Substitutions in a minibinder against a probable molybdenum cofactor guanylyltransferase

A lone cysteine lay midway along the target strand at the center of this binding site, with helices and short loops beside it. The target was a probable molybdenum cofactor guanylyltransferase from Campylobacterales, possibly one domain of it, and the binder had 69 residues. All structures and binding outcomes came from a model's predictions, and none was measured.

Target sequence: MIFPIPCVIFAGGRSSRMGQDKSLLPFRGHKSLTHFQYARLLPLFESLYISTKIDKFGKAFPLILDDYKDVFSPMVALASVLEAFKDTYIFCLSVDAPFVEKEQIQKLWNAALETKAKAIIPQDANTKHPLCGLYHSSLAKKAREFATTQNHKLSFLLEKNTTCFVDFEDSAPFANLNHFSEYEAAL

Starting binder sequence: GIKSMSLKIKLRVEPDEDAEDGDALKVNIEIELIIHTESGNKYTTELNIDVPPEEAEEELEEFFEQFNL

Predicted structure:
Amino acid sequence: MIFPIPCVIFAGGRSSRMGQDKSLLPFRGHKSLTHFQYARLLPLFESLYISTKIDKFGKAFPLILDDYKDVFSPMVALASVLEAFKDTYIFCLSVDAPFVEKEQIQKLWNAALETKAKAIIPQDANTKHPLCGLYHSSLAKKAREFATTQNHKLSFLLEKNTTCFVDFEDSAPFANLNHFSEYEAAL
Amino acid sequence: GIKSMSLKIKLRVEPDEDAEDGDALKVNIEIELIIHTESGNKYTTELNIDVPPEEAEEELEEFFEQFNL
Repeated sequence: MIFPIPCVIFAGGRSSRMGQDKSLLPFRGHKSLTHFQYARLLPLFESLYISTKIDKFGKAFPLILDDYKDVFSPMVALASVLEAFKDTYIFCLSVDAPFVEKEQIQKLWNAALETKAKAIIPQDANTKHPLCGLYHSSLAKKAREFATTQNHKLSFLLEKNTTCFVDFEDSAPFANLNHFSEYEAAL
Repeated sequence: GIKSMSLKIKLRVEPDEDAEDGDALKVNIEIELIIHTESGNKYTTELNIDVPPEEAEEELEEFFEQFNL
């Protein structure tokens, strides 16, 4: 099924503590984790972009650049993404979460259609996953306000707007590759 | 389709300590709406905002309209 919305892969995070940018590491037969994410998600959405601070991919992808280059913040990145679109949901996914499949995205999309909440976020028994969800572009102004007032945790935005949390029993699709050993185990 | 809903609303009226007007009040609105769908999904919709007292009714009405309540 094709979702009639854009998808944005967030690849603008800090270099890993091991001195390696995980978004650039080879993954499952692709040049990088970002190439893997792009190739597998592109058929599912109307359009696909990479959110990043600079083009570190040699013009391989359409980009949405984060306009606060000296500040690492998921709120700043999200604000820039939401400002790039008008009157639509955007599926937002961290590059570090390579296991999210069409099945999870479909449940989130169904919840968006049923509730029309401003954000649709998966939750499992462990936690909520704000960088694996649907955000409506109408949140752009509020996200920018939080980004400029030093309230940079995504939970601040979600708390102050109508957010629908969708329950998932299985946490495995939402796993992040936080350490190099996790990346190696996932190859 | 919806199988069931559970709605909780908490309203608190407090002094607005951040307002320039020392007599200003705010209303904190907390909403939790839990929906169980016939297909077996569970949705939990949350809202936690502070508004001037004169805006509280409109905010609640907007929420109810959005969710057909």

The binder's third strand initially paired with the target through backbone hydrogen bonds: Lys42 to Asp167, Thr44 to Phe165, Glu46 to Thr163 and Asn48 to Glu159. Binder Tyr43 rested on the cysteine, Cys164, while the binder's helix approached target Thr115, Lys116 and Thr162. Each variant was compared with its parent, the best design up to that point. All substitutions were in the binder, and residues numbered above 100 belong to the target.

The first variant combined methionine 5 to lysine, glutamate 46 to serine and phenylalanine 67 to tyrosine, and it ranked higher than the start. On the helix, Tyr67 still packed against target Thr115, but also reached Thr162 and hydrogen bonded to the Thr115 backbone. Ser46 kept the backbone bond to Thr163 while giving up the packing on Phe165, and position 5 had no lasting target contact. The tyrosine hydroxyl was a plausible source of the gain, although it was not tested alone. This variant became the parent.

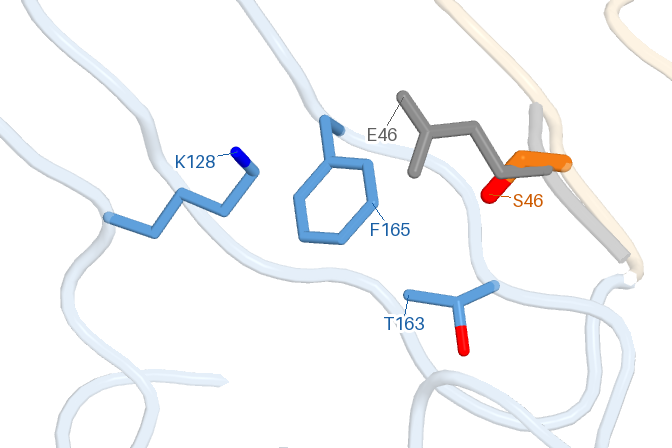
Glutamate 46 to serine near target Lys128, Thr163 and Phe165, with the old side chain gray, the new one orange and target residues blue. Here and below, any dashes link polar atoms that lie close in one sampled model; some don't hold up in repeat predictions, and the text doesn't count them.

Threonine 37 to arginine with threonine 44 to isoleucine was much less likely to bind, by the model, which could not place the variant reliably. Thr37, on the second strand, had only grazed target Glu114, and Thr44 had paired with the Phe165 backbone. Isoleucine suits a strand, so the cause may have been the missing hydroxyl or the long, charged arginine.

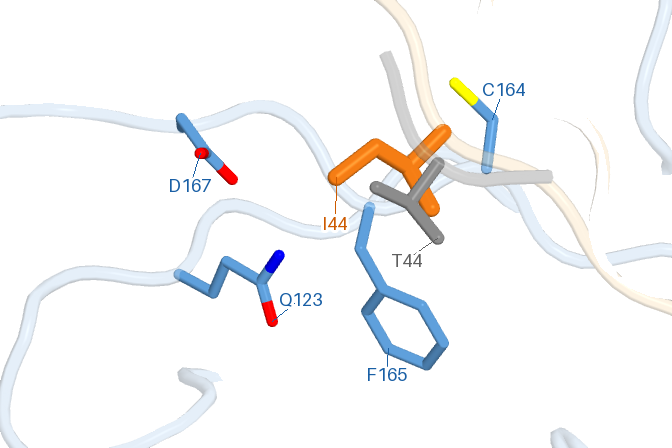
Threonine 44 to isoleucine, overlaid on the parent's pose, with target Gln123, Cys164, Phe165 and Asp167.

Together, isoleucine 35 to phenylalanine, asparagine 41 to isoleucine and tyrosine 43 to tryptophan were predicted to destabilize the complex severely, and no dependable pose emerged. Tyr43 had covered target Ala111, Glu114, Thr115, Cys164 and Val166 and hydrogen bonded to Glu114. Asn41 had merely brushed Lys107, and Ile35 had no regular target contact. The loss could not be assigned to any one substitution.

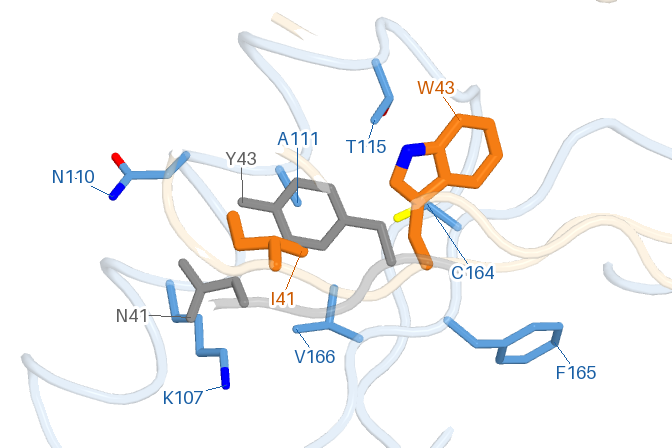
Tyrosine 43 to tryptophan and asparagine 41 to isoleucine, with target Lys107, Ala111, Thr115, Cys164 and Val166.

Lysine 42 to glutamate with glutamine 66 to alanine was computed to be highly unfavorable. Lys42 had formed a salt bridge with target Asp167, and Gln66 had hydrogen bonded to the backbone of Thr115 and Lys116. The variant's pose was uncertain, but glutamate would bring like charges together, and alanine has no polar side chain to replace the glutamine amide.

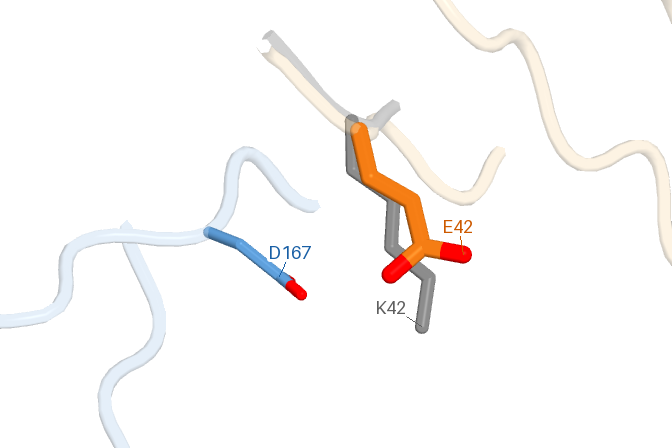
Lysine 42 to glutamate, overlaid on the parent's pose, beside target Asp167.

A variant carrying tyrosine 43 to leucine, serine 46 to aspartate and tyrosine 67 to phenylalanine ranked far lower and had no trustworthy pose. It removed the hydroxyls available to target Glu114 and the Thr115 backbone, and leucine offered less surface than the ring at position 43. Aspartate, generally a poor strand former, may also have disturbed the pairing with Thr163.

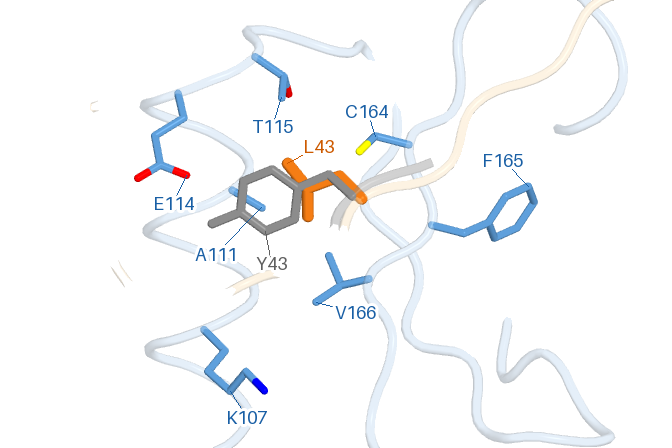
Tyrosine 43 to leucine, with target Ala111, Glu114, Thr115, Cys164 and Val166.

Phenylalanine 63 to lysine and glutamine 66 to leucine, both on the helix, made binding far less likely by the model. The parent's Phe63 had only skimmed target Thr162, so it may have mattered more for supporting the helix. Leucine could not supply Gln66's bonds to the Thr115 and Lys116 backbone. With the binder's placement unresolved, both explanations remained tentative.

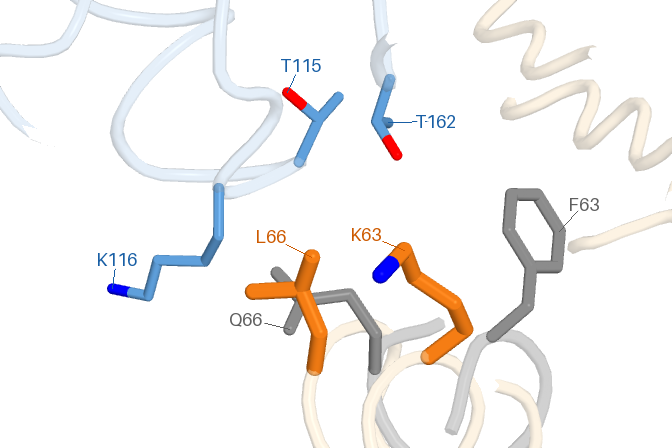
Glutamine 66 to leucine and phenylalanine 63 to lysine, with target Thr115, Lys116 and Thr162.

The combination of lysine 42 to glutamate, asparagine 48 to leucine and phenylalanine 63 to isoleucine was predicted to be strongly destabilizing and gave no reliable pose. Charge reversal opposite target Asp167 was again a suspect. The variant also put a hydrophobic side chain where Asn48 had paired with Glu159, and removed the helix ring near Thr162.

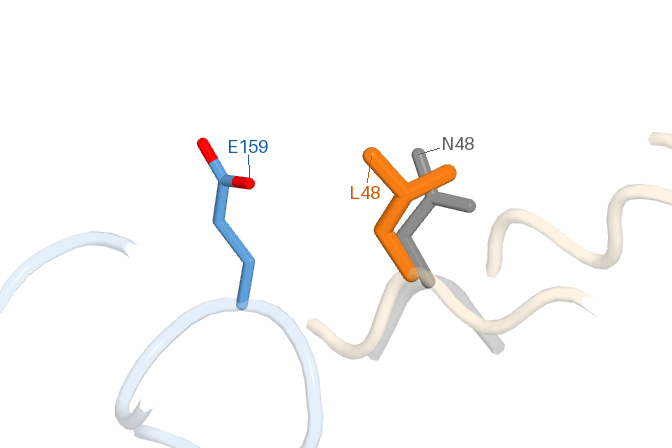
Asparagine 48 to leucine beside target Glu159.

Lysine 42 to asparagine with threonine 44 to asparagine ranked far below the parent, leaving the binder's position in doubt. Both residues had paired with the target backbone, at Asp167 and Phe165. Asparagine cannot form the salt bridge and favors strands less than threonine does, so either substitution may have loosened this stretch.

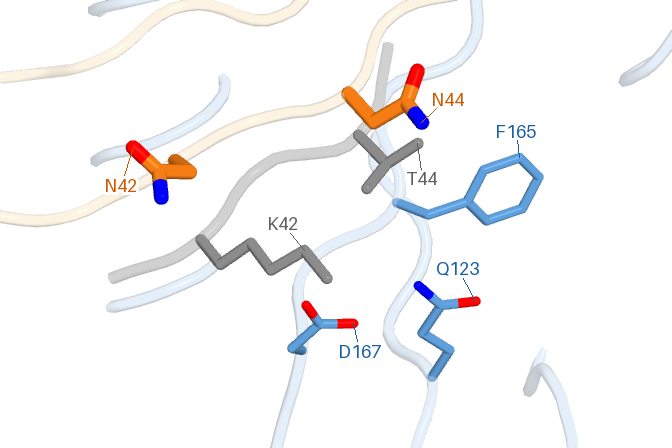
Threonine 44 to asparagine and lysine 42 to asparagine, with target Gln123, Phe165 and Asp167.

Asparagine 41 to lysine with asparagine 48 to glutamine was computed to be very unfavorable, and the model settled on no pose. Lys41 might have been repelled by target Lys107, while glutamine moved the amide farther from the backbone that paired with Glu159. The parent's sparse contacts at these positions did not explain so large a loss.

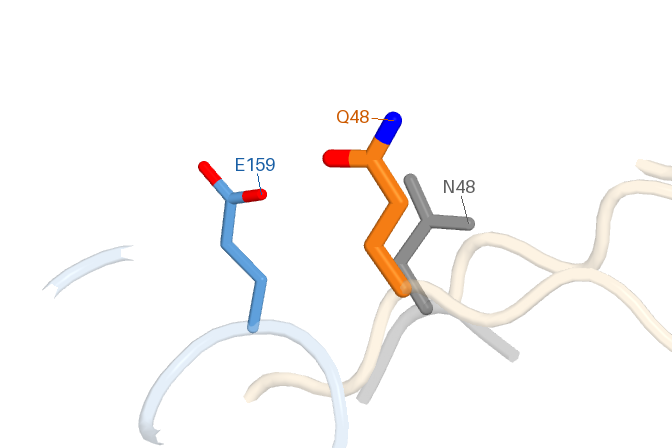
Asparagine 48 to glutamine beside target Glu159.

With leucine 47 to phenylalanine and asparagine 48 to histidine, the binder was far less likely to bind, by the model. Leu47 had lain against target Asn161, next to the backbone bond between Asn48 and Glu159. Adjacent rings may have crowded this end of the strand, though the predicted pose was too uncertain to show it.

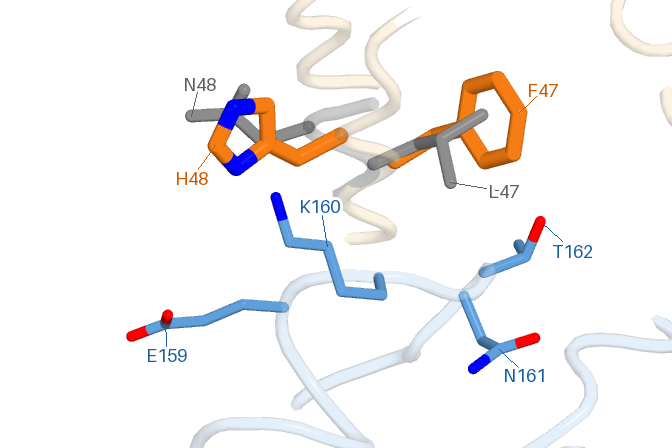
Leucine 47 to phenylalanine and asparagine 48 to histidine, with target Glu159, Lys160, Asn161 and Thr162.

Tyrosine 43 to histidine with leucine 47 to phenylalanine also ranked much lower, without a credible pose. The smaller, more polar histidine probably covered the target surface around Ala111, Cys164 and Val166 poorly. Phenylalanine again replaced the leucine against Asn161, so the two effects could not be separated.

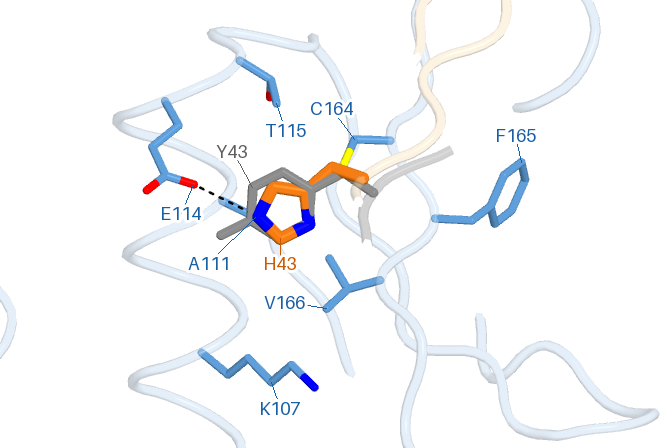
Tyrosine 43 to histidine, with target Ala111, Glu114, Thr115, Cys164 and Val166.

Aspartate 23 to asparagine with serine 39 to aspartate was predicted to stabilize the complex. Both positions lay in binder loops and had no persistent target contact before or after, so their contacts did not explain the gain. The variant became the parent, and in it Asn48 showed further hydrogen bonding to target Glu159 and Lys160, along with packing on Glu159.

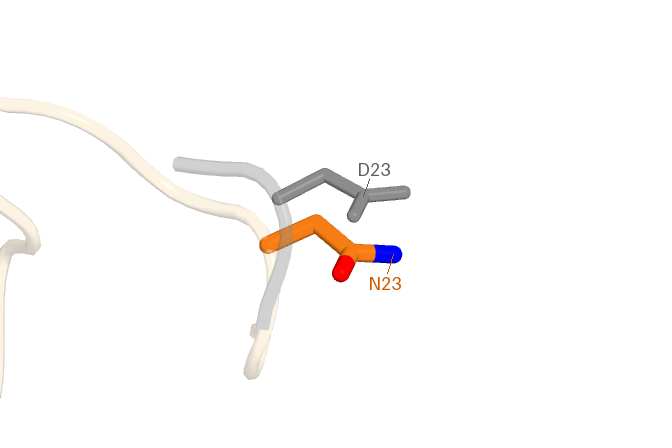
Aspartate 23 to asparagine, with no target residue close enough to be drawn.

Asparagine 41 to tryptophan with asparagine 48 to glutamine was computed to be strongly unfavorable, and the binder could not be placed with confidence. The longer glutamine may have been unable to reproduce Asn48's fit against target Glu159 and Lys160. Alternatively, tryptophan may have been too bulky near Lys107.

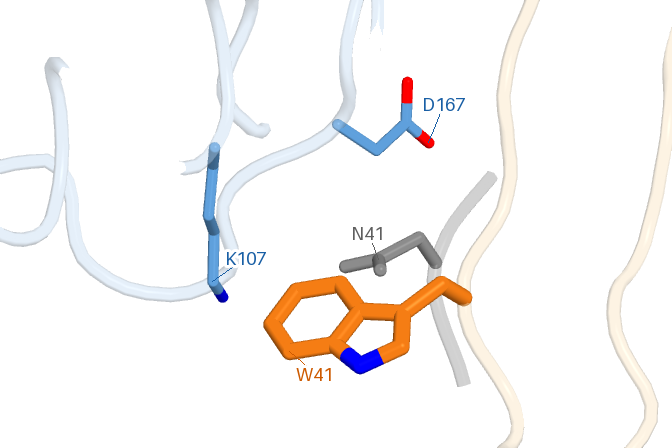
Asparagine 41 to tryptophan, overlaid on the parent's pose, with target Lys107 and Asp167.

Threonine 45 to isoleucine with glutamate 58 to lysine ranked far higher. Thr45 had made only glancing contact with target Thr115, Thr162, Thr163 and Cys164, whereas Ile45 packed against Thr115 and Cys164. Isoleucine keeps threonine's strand-favoring branched shape and adds nonpolar surface, which probably filled this space better. Position 58, on the helix, made no lasting target contact, though an indirect contribution could not be excluded. Gln66 lost its bond to the Lys116 backbone. This variant became the parent.

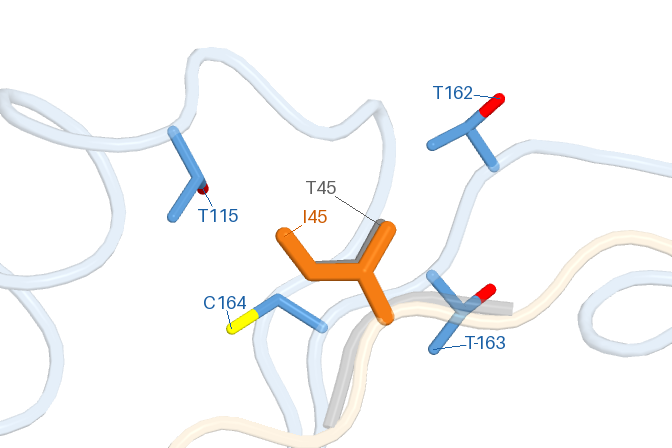
Threonine 45 to isoleucine, with target Thr115, Thr162, Thr163 and Cys164.

Tyrosine 43 to isoleucine with tyrosine 67 to phenylalanine was predicted to destabilize the complex greatly. Ile43 retained only the packing on target Cys164, losing Ala111, Thr115, Val166 and all contact with Glu114. Phe67 packed on Thr115 and Thr162 but lacked the hydrogen bond to the Thr115 backbone. Gln66 regained its bond to Lys116, which apparently did not offset the lost coverage and hydroxyls.

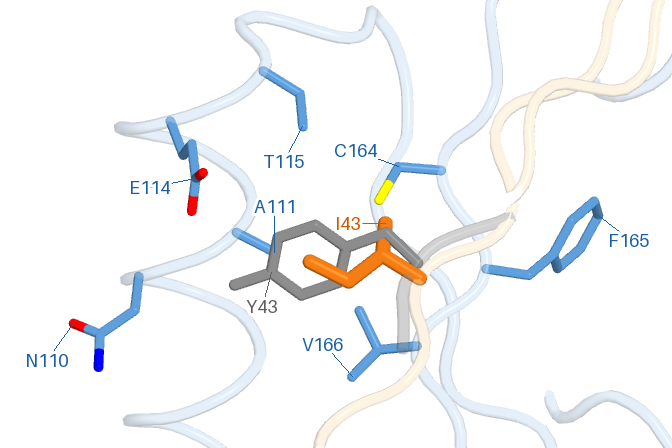
Tyrosine 43 to isoleucine, with target Ala111, Glu114, Thr115, Cys164 and Val166.

Isoleucine 45 to tryptophan with tyrosine 67 to leucine was much less likely to bind, by the model, and yielded no convincing pose. Tryptophan probably overfilled the space against target Thr115 and Cys164, while leucine removed both the ring and the hydroxyl that had engaged Thr115.

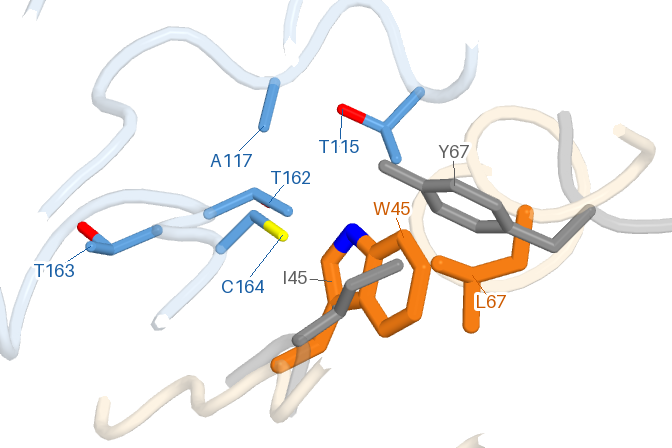
Isoleucine 45 to tryptophan and tyrosine 67 to leucine, with target Thr115, Ala117, Thr162, Thr163 and Cys164.

Tyrosine 43 to tryptophan with serine 46 to glutamine ranked about level with the parent, which was retained. Trp43 covered the same target residues as tyrosine but lacked the hydrogen bond to Glu114. Gln46 kept the Thr163 backbone bond and added packing on Phe165. This suggested that broad aromatic coverage mattered more than the hydroxyl at position 43, although Gln46 may have compensated. The earlier loss with Trp43 may therefore have come from positions 35 or 41, or from the different parent.

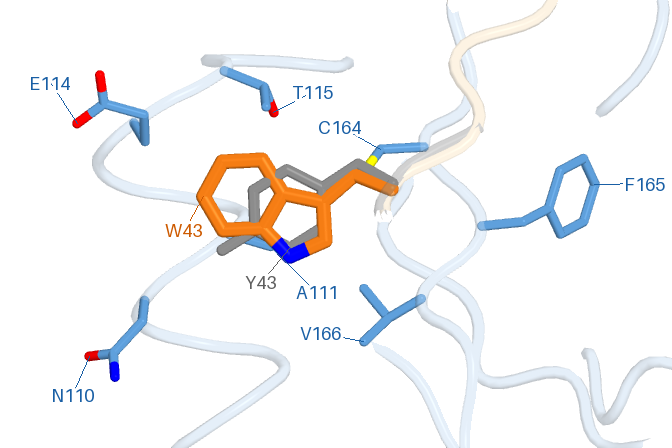
Tyrosine 43 to tryptophan, with target Ala111, Glu114, Thr115, Cys164 and Val166.

The best design carried Lys5, Asn23, Asp39, Ile45, Ser46, Lys58 and Tyr67. It ranked far higher than the start, and its interface was predicted with confidence.

Final binder sequence: GIKSKSLKIKLRVEPDEDAEDGNALKVNIEIELIIHTEDGNKYTISLNIDVPPEEAEKELEEFFEQYNL

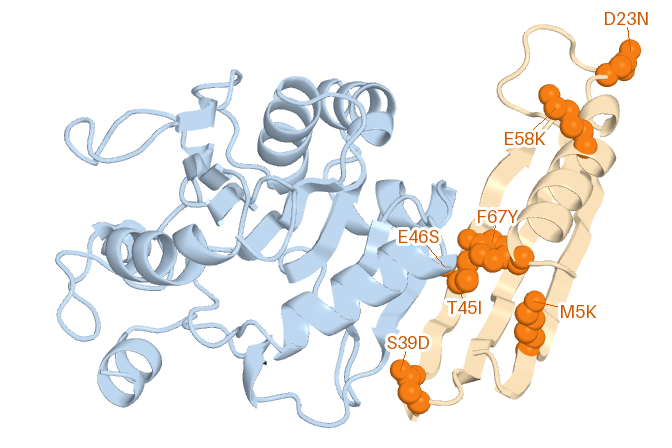
The final complex, with the target pale blue, the binder pale orange and side chains that differ from the start as orange spheres.

The predictions favored a binder strand paired through positions 42, 44, 46 and 48 with target Asp167, Phe165, Thr163 and Glu159. Along it, they favored a positive side chain at 42 opposite Asp167, a large aromatic at 43 spanning Ala111 to Val166, and a medium, branched hydrophobe at 45 against Thr115 and Cys164. Serine or glutamine suited position 46, while Leu47, Asn48 and Ile49 held the end beside target residues 159 to 161. On the helix, Gln66 and Tyr67 supplied hydrogen bonds to the Thr115 backbone.

The predictions disfavored removing the positive charge at 42, shrinking the ring at 43, placing bulky aromatics at 45 or 47, and losing the polar groups at 66 or 67. Variants replacing Asn41, Thr44, Asn48 or Phe63 also ranked far lower. Because every variant combined substitutions, these preferences remained inferences about the individual positions.